Engineer: The target is a PadR family transcriptional regulator from Brochothrix thermosphacta: MESELKISSQMLKGILEGCILIVISRETVYGYEMNKKLQAFGFSPLSEGTIYPLLLKLQNKGLIESEQRLSPDGPKRKYFSLSDTGQVECERFIQQWRILRHSVDQLIEGGGSCDEGTNS

The starting antibody Fv, numbered sequentially along each chain, is: VH: QVQLVQSGAEVKKPGSSVKVSCKASGGNVDSSTISWVRQAPGQGLEYLGWIYMGNGIIRYNEKFKGRVTITADKSTSTAYMELSSLRSEDTAVYYCARDQQIGNTSTKLAYWGQGTMVTVSS VL: DVVMTQSPLSLPVTLGQPASISCRSSQSLLKNNVNTQLYWFQQRPGQSPRRLIYKVSNRDSGVPDRFSGSGSGTDFTLKISRVEAEDVGVYYCMQHVGPINTFGQGTKLEIK

Predicted starting complex, target first:
């Protein structure tokens, strides 16, 4: 329990699209690299069955663009970058996250029964 | 065939506002970005901002902070640019321009409207 | 803002001779290590701008093959292999890496 606490998939579901936009805003990536990039910031590994549908969803929303290029490995691979609208949504997500983080932190600072470390 | 048709020329007094329309047709307008660019007489091109027709997401050039408003009407495939608190230096031809999708990427300002001359004089 | 600097600003050319226009940016136009976001536009007298080249070197449909674009990083060139009378006008480069696109000052091409 104490050795490793992972964020539940349900909690991640609400923020993962925004996090993917942030990764793509910094550099162009292809699918299997996304997991590695997220893990570098402390995310638990996600399956390819989770990542690729999210990338497709973001592309269908017009938030990311793709381009095929020859990879160093030889085969063509699909690389992703932000569209103009994706850039705006990425910025919006960051601001929304800061508001949400502040609100949740204020609730935690107010104390409560779920703050068990001091009462049990 | 992609077309952008703009509203006609306008003569305005300082301190007033102007609203220029840009009707887009051809291709998938809902997945396109309409940009606004102006050109003062004898001068170069200056970017004002853009709107994504699909969901109304916009970005403004901060130089025009608070004076430029970009909107769209999806039912008529028309983008609008309104410039308020007009000054004589706002005299320019105002263009709309539309991006082109090539493959799964967009390319900027592929198609241009005919331009709308806005003259601000006392 | 990304500053785009064109050279020369005035370009008199003899018909049939080559022309070359330089565009330099204040920062790299390589976006996300994938593609370079440099565009070229032509504005003939009394007309709207027309896109000639997107993403450094890709000619638009209907643009004659005497037009070519090249460059990388911060230095870019538009070449016209044989100038024709219809090529008279002002040429602009434009970047798309910053939050707002910016144009060079323009290069006025004239026939001697």
């Amino acid at each position: 329990m104490e050795s490793e606490l992972k964020i539940s998939s349900q909690m991640l579901k609400g923020i993962l699209e925004g996090c993917i936009l942030i990764v793509i805003s910094r550099e162009t990536v292809y699918g299997y690299e996304m997991n590695k990039k997220l893990q570098a910031f402390g995310f638990s590994p996600l399956s390819e069955g989770t990542i690729y549908p999210l990338l497709l969803k973001l592309q269908n929303k017009g938030l990311i663009e793709s381009e095929q290029r020859l990879s160093p490995d030889g085969p063509k691979r699909k690389y992703f970058s932000l569209s103009d609208t994706g850039q705006v949504e990425c910025e919006r997500f960051i601001q929304q996250w800061r508001i949400l983080r502040h609100s949740v932190d204020q609730l935690i600072e107010g104390g409560g029964s779920c703050d068990e470390g001091t009462n049990s | 065939q992609v077309q952008l048709v703009q509203s006609g020329a306008e003569v305005k007094k300082p301190g007033s506002s102007v609203k220029v329309s840009c009707k887009a047709s051809g291709g998938n307008v809902d997945s396109s970005t309409i940009s606004w660019v102006r050109q003062a007489p004898g001068q170069g091109l200056e970017y004002l901002g853009w709107i994504y027709m699909g969901n109304g997401i916009i970005r403004y050039n901060e130089k025009f902070k608070g004076r430029v408003t970009i909107t769209a009407d999806k039912s008529t495939s028309t983008a609008y640019m309104e410039l308020s608190s007009l000054r004589s230096e706002d005299t320019a031809v105002y263009y709309c321009a539309r991006d082109q999708q090539i493959g799964n990427t967009s390319t900027k300002l592929a198609y241009w409207g005919q331009g709308t001359m806005v003259t601000v004089s006392s | 803002d990304v500053v785009m600097t064109q050279s020369p600003l005035s370009l008199p050319v003899t018909l049939g001779q080559p022309a070359s226009i330089s565009c330099r940016s204040s920062q790299s136009l390589l976006k996300n290590n994938v593609n370079t976001q440099l565009y070229w536009f032509q504005q003939r007298p009394g007309q709207s701008p027309r896109r000639l080249i997107y993403k450094v070197s890709n000619r638009d449909s209907g643009v004659p093959d005497r037009f070519s674009g090249s460059g990388s990083g911060t230095d870019f060139t538009l070449k016209i292999s044989r100038v024709e009378a219809e090529d008279v006008g002002v040429y602009y480069c434009m970047q798309h890496v910053g939050p707002i696109n910016t144009f060079g000052q323009g290069t006025k091409l004239e026939i001697k």

Analyst: Every structure and binding outcome here is a computed prediction, not a measurement.

Engineer: Heavy R59 forms a salt bridge with target E91, and light N35 hydrogen-bonds to target E67. Is heavy R59→L with light N35→D a stronger or weaker binder than the start?

Analyst: Weaker, as predicted, so the start remains the baseline. No reliable pose emerges. Losing the bridge or placing an acid near target E67 could each hurt.

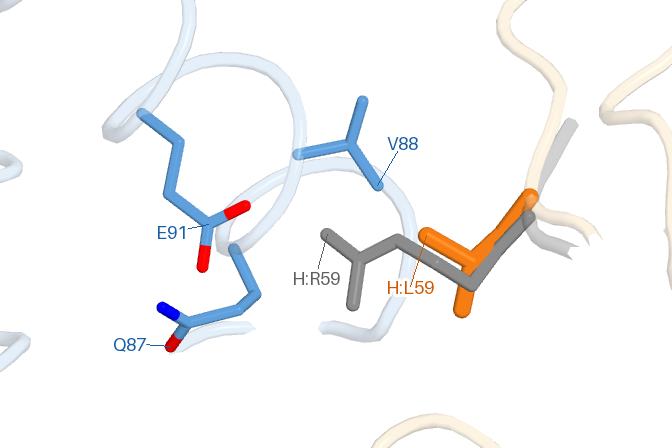
Heavy R59→L, old side chain gray and new orange, with target Q87, V88 and E91 in blue. Only one of the repeated predictions is pictured each time, with dashes for its possible hydrogen bonds; the text counts only contacts that most of the models share.

Engineer: Heavy Y52 rests against target T85. What's the verdict on Y52→N?

Analyst: Favourable: predicted binding improves greatly, making this the baseline. Heavy N52 keeps that contact, while heavy N55 gains hydrogen bonds to target T85 and the K61 backbone. The smaller residue may let the loop settle closer.

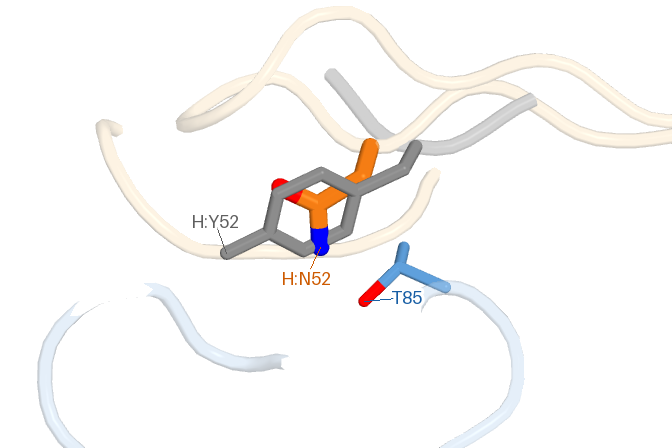
Heavy Y52→N beside target T85.

Engineer: Heavy N104 and S106 hydrogen-bond to target S66 and E65 respectively, and light N35 grazes target E67 and R69. Would skipping heavy N104→D, heavy S106→V and light N35→P together mean missing a better binder?

Analyst: No, predicted binding declines sharply. Without a dependable pose, no contacts explain it, though proline might distort the light-chain loop.

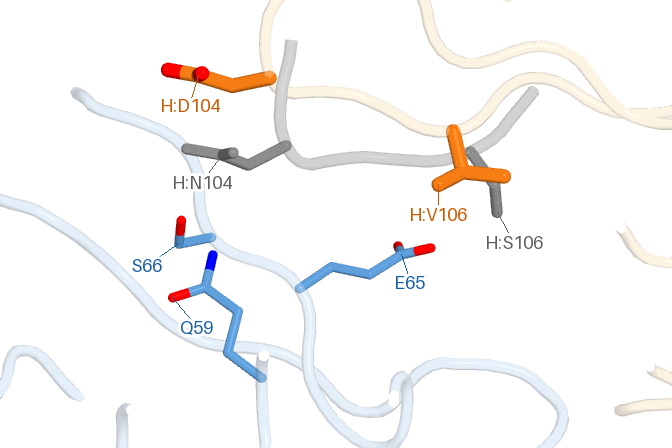
Heavy N104→D and S106→V laid onto the earlier pose, with target Q59, E65 and S66.

Engineer: Heavy N55 bonds to target K61 and T85, and heavy S106 to target E65. Does heavy N55→F with S106→T damage the interface?

Analyst: Yes, modelled binding suffers badly, and the pose is uncertain. Phenylalanine cannot make asparagine's side-chain hydrogen bonds, but the threonine may contribute too.

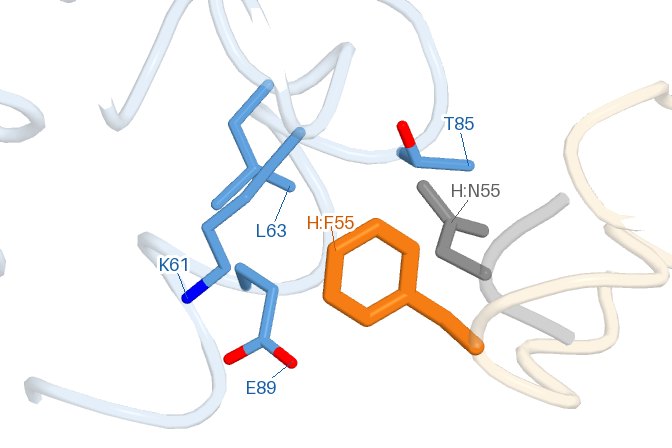
Heavy N55→F with target K61, L63, T85 and E89.

Engineer: Heavy R59 touches target V88 besides pairing with E91. Which better describes R59→F, stronger or weaker?

Analyst: Weaker in the prediction. The ring still meets target V88, but the salt bridge is gone, suggesting that the charge matters here.

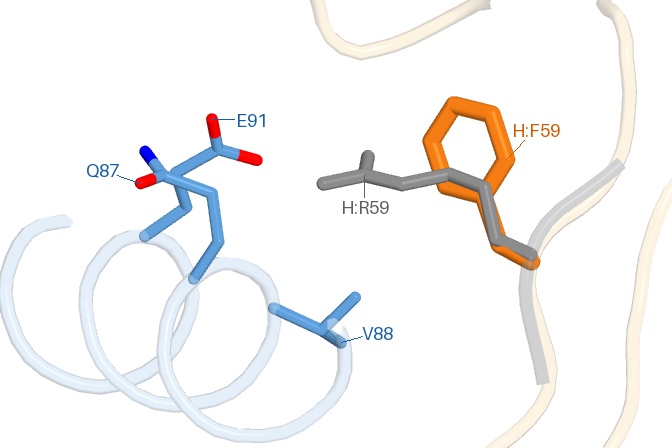
Heavy R59→F with target Q87, V88 and E91.

Engineer: Heavy I58 brushes target V88, heavy S106 bonds to target E65, and light V34 lies against target T28 and R69. Is combining heavy I58→L, heavy S106→Y and light V34→F favourable?

Analyst: Yes, the predicted gain is large, and all three enter the baseline. Heavy Y106 lies against target E65 and S83, and light F34 adds target Y79, both keeping their backbone hydrogen bonds. Heavy L58 stays marginal. Heavy N104 gains a backbone pairing with target S66, while heavy N55 loses its contacts. The rings probably cover more surface, though no edit is isolated.

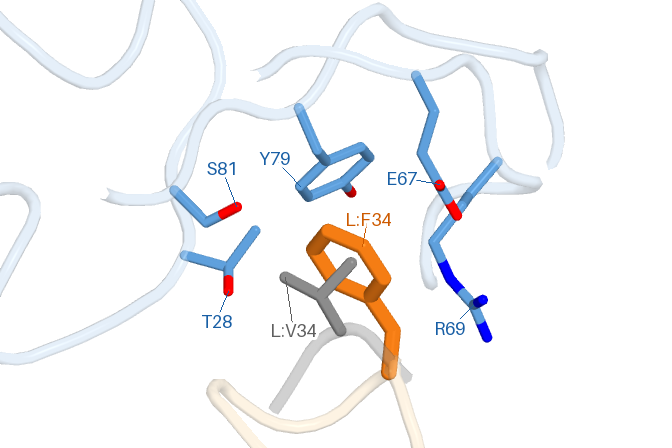
Light V34→F with target T28, E67, R69, Y79 and S81.

Engineer: Heavy N104 now touches target Q59 and S66, and heavy Y106 covers target E65 and S83. Does heavy N104→H with Y106→D bind more strongly or more weakly than the baseline?

Analyst: More weakly, by prediction. Heavy H104 adds a hydrogen bond to target Q59, but heavy D106 trades the ring's packing for a negative charge beside target E65, the likelier cost.

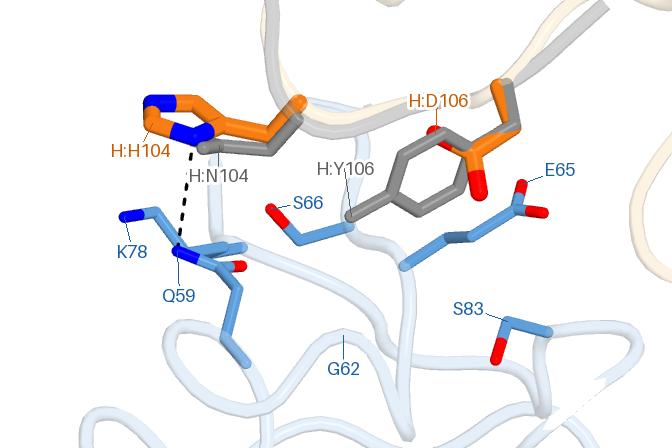
Heavy N104→H and Y106→D with target Q59, G62, E65, S66, K78 and S83.

Engineer: Light H96 hydrogen-bonds to target D84. What's the verdict on H96→S?

Analyst: Unfavourable, with far weaker predicted binding. Serine hardly reaches target D84 and seems too short to preserve an important bond.

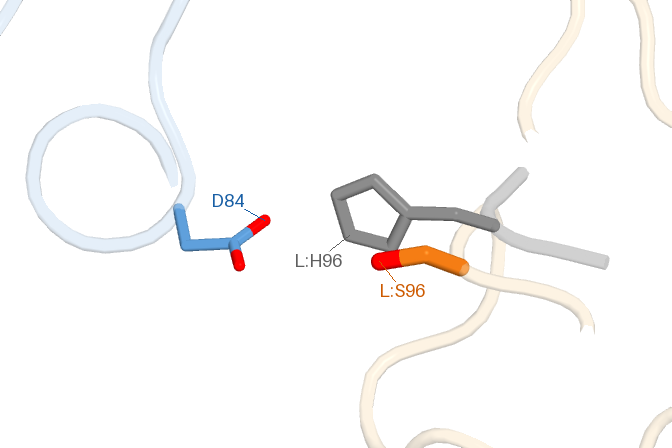
Light H96→S beside target D84.

Engineer: Light P99 has no consistent target contact. Would dropping P99→T mean missing a better binder?

Analyst: No, it is expected to bind about the same, so proline stays. Threonine touches target D84 and Q87, apparently without net benefit.

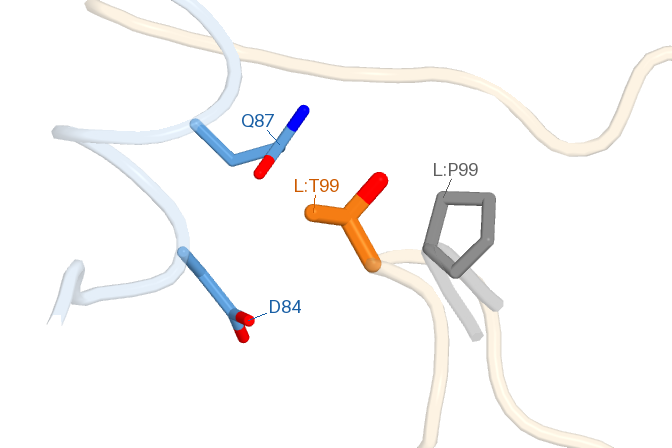
Light P99→T with target D84 and Q87.

Engineer: Light F34 sits against target T28, R69 and Y79, and light H96 bonds to target D84. Does light F34→Y with H96→A damage the interface?

Analyst: Yes, binding is predicted to suffer. Light Y34 shifts to hydrogen-bond with target S81, and other bonds appear elsewhere, but light A96 loses hold of target D84. Given the serine result, that loss probably outweighs the gains.

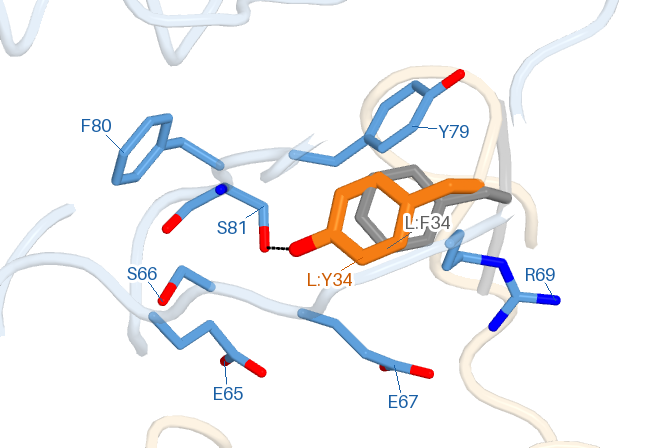
Light F34→Y with target E65, S66, E67, R69, Y79, F80 and S81.

Engineer: Heavy N104 contacts target Q59 and S66, while light N35 skims target E67. Which describes heavy N104→E with light N35→H, stronger or weaker?

Analyst: Neither; modelled binding is about equivalent, and the baseline stands. Heavy E104 forms a salt bridge with target K78, and light H35 bonds to target E67, but light F34 loses its packing against target R69 and Y79. These changes may cancel.

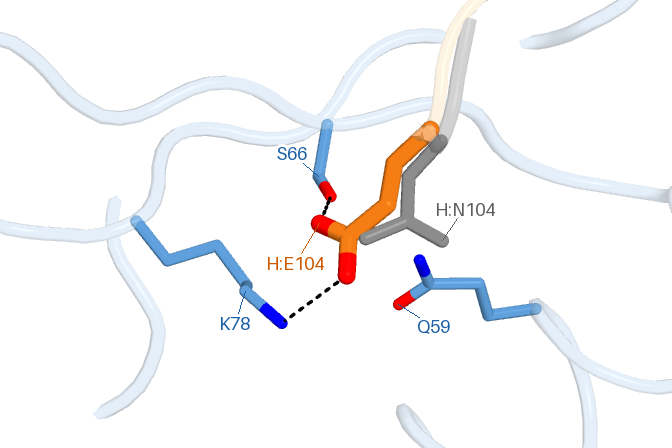
Heavy N104→E with target Q59, S66 and K78.

Engineer: Heavy Y106 contacts target E65 and S83, and light Q37 has no lasting target contact. Is heavy Y106→F with light Q37→M a favourable step?

Analyst: Yes, predicted binding improves, and both join the baseline. Heavy F106 keeps those contacts and adds target G62, while light N35 bonds to target E67. The hydroxyl seems dispensable, though light M37, still without a stable contact, could help indirectly.

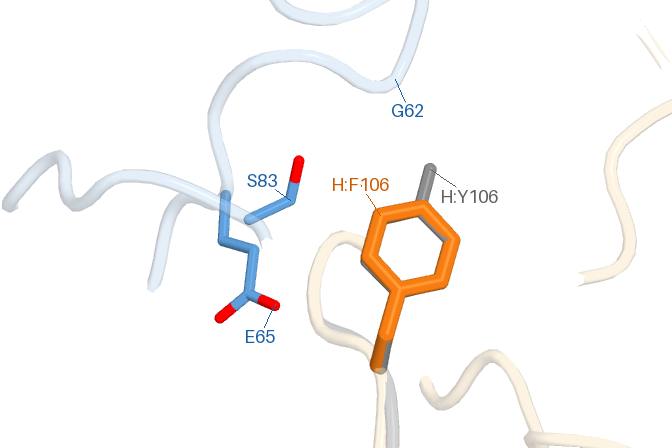
Heavy Y106→F with target G62, E65 and S83.

Engineer: Heavy N104 meets target Q59 and S66, and light F34 spans target T28, E67, R69 and Y79. Is heavy N104→D with light F34→R stronger or weaker than the baseline?

Analyst: Weaker, as computed. Heavy D104 retains its contacts, but light R34 loses the backbone hydrogen bond to target R69 and brings a like charge close to it, a plausible penalty.

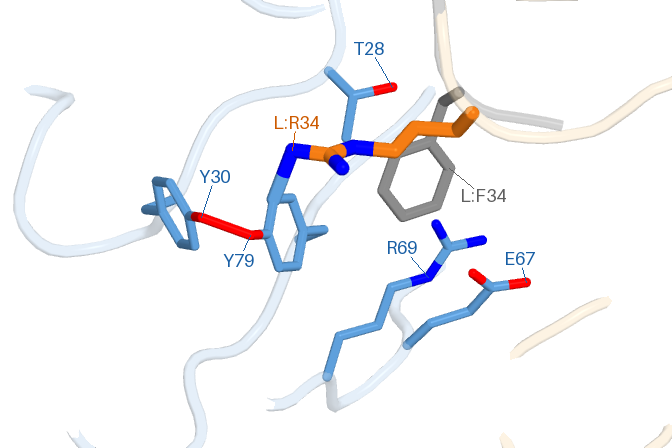
Light F34→R with target T28, Y30, E67, R69 and Y79.

Engineer: Heavy T105 and F106 both lean on target E65, with the ring also touching target G62 and S83. What's the verdict on heavy T105→K with F106→D?

Analyst: Unfavourable, with much weaker predicted binding. Both positions disengage, and heavy N104 loses target Q59 and S66. Aspartate may again be repelled by target E65, though the lysine could share the blame.

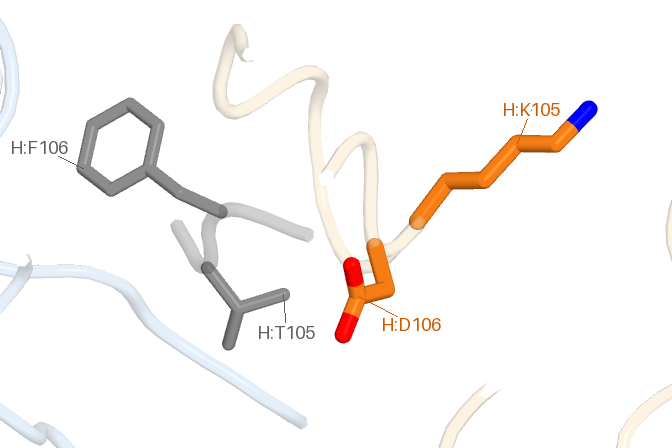
Heavy F106→D and T105→K, with the old binder laid onto the new pose.

Engineer: Light F34 covers target T28, E67, R69 and Y79, and light H96 bonds to target D84. Would leaving out light F34→V with H96→K mean missing a better binder?

Analyst: No, modelled binding declines. Light K96 forms a salt bridge with target D84, but valine no longer reaches target E67 or Y79. The lost packing may be responsible, or lysine may replace histidine poorly.

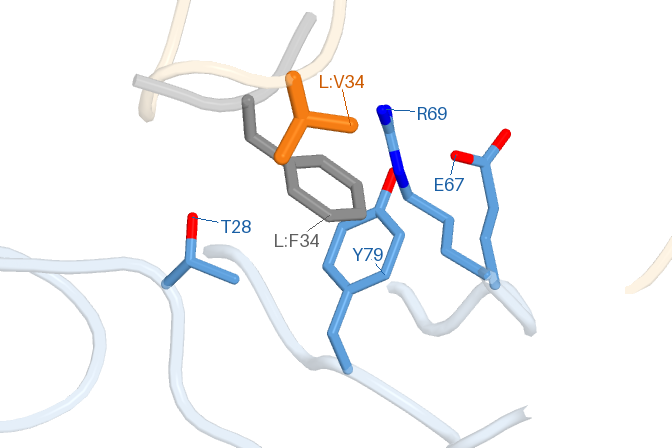
Light F34→V with target T28, E67, R69 and Y79.

Engineer: Heavy T105 rests on target E65. Does T105→I damage the interface?

Analyst: No, predicted binding holds about level, and threonine stays. Isoleucine makes the same contact, so the hydroxyl appears unnecessary.

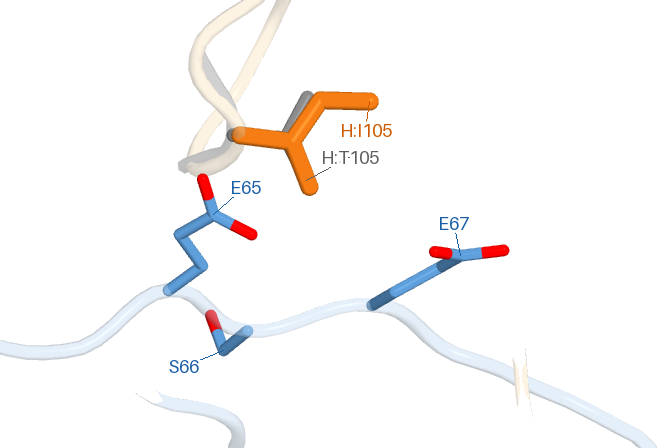
Heavy T105→I with target E65, S66 and E67.

Engineer: Which design ranks best overall?

Analyst: The one carrying heavy Y52→N, I58→L and S106→F with light V34→F and Q37→M. It is predicted to bind far better than the start, with a confidently modelled interface: VH: QVQLVQSGAEVKKPGSSVKVSCKASGGNVDSSTISWVRQAPGQGLEYLGWINMGNGILRYNEKFKGRVTITADKSTSTAYMELSSLRSEDTAVYYCARDQQIGNTFTKLAYWGQGTMVTVSS VL: DVVMTQSPLSLPVTLGQPASISCRSSQSLLKNNFNTMLYWFQQRPGQSPRRLIYKVSNRDSGVPDRFSGSGSGTDFTLKISRVEAEDVGVYYCMQHVGPINTFGQGTKLEIK

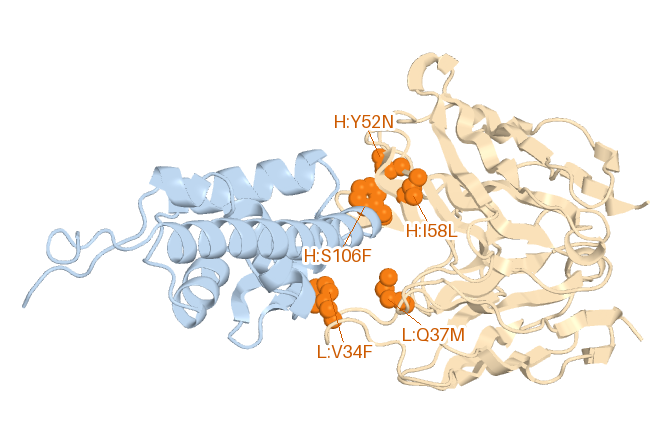
The final complex, target pale blue and binder pale orange, with side chains that differ from the start as orange spheres.

Engineer: What does this target want from a binder?

Analyst: The predictions favour partners for its acids: arginine at heavy 59 for target E91, and histidine at light 96 for target D84. Heavy K108 also pairs with target D84, and heavy W50 and I57 cover target T85 and V88, though no step varies those three. At heavy 52, compact asparagine is preferred to tyrosine.

They also favour phenylalanine at heavy 106, against target G62, E65 and S83, and at light 34, against target R69 and Y79, although that evidence comes from combined edits. Heavy 104 can pair its backbone with target S66 while carrying several different side chains.

They argue against short residues at light 96, losing the charge at heavy 59, an acid at heavy 106 and a positive charge at light 34. Extra contacts alone do not ensure better predicted binding.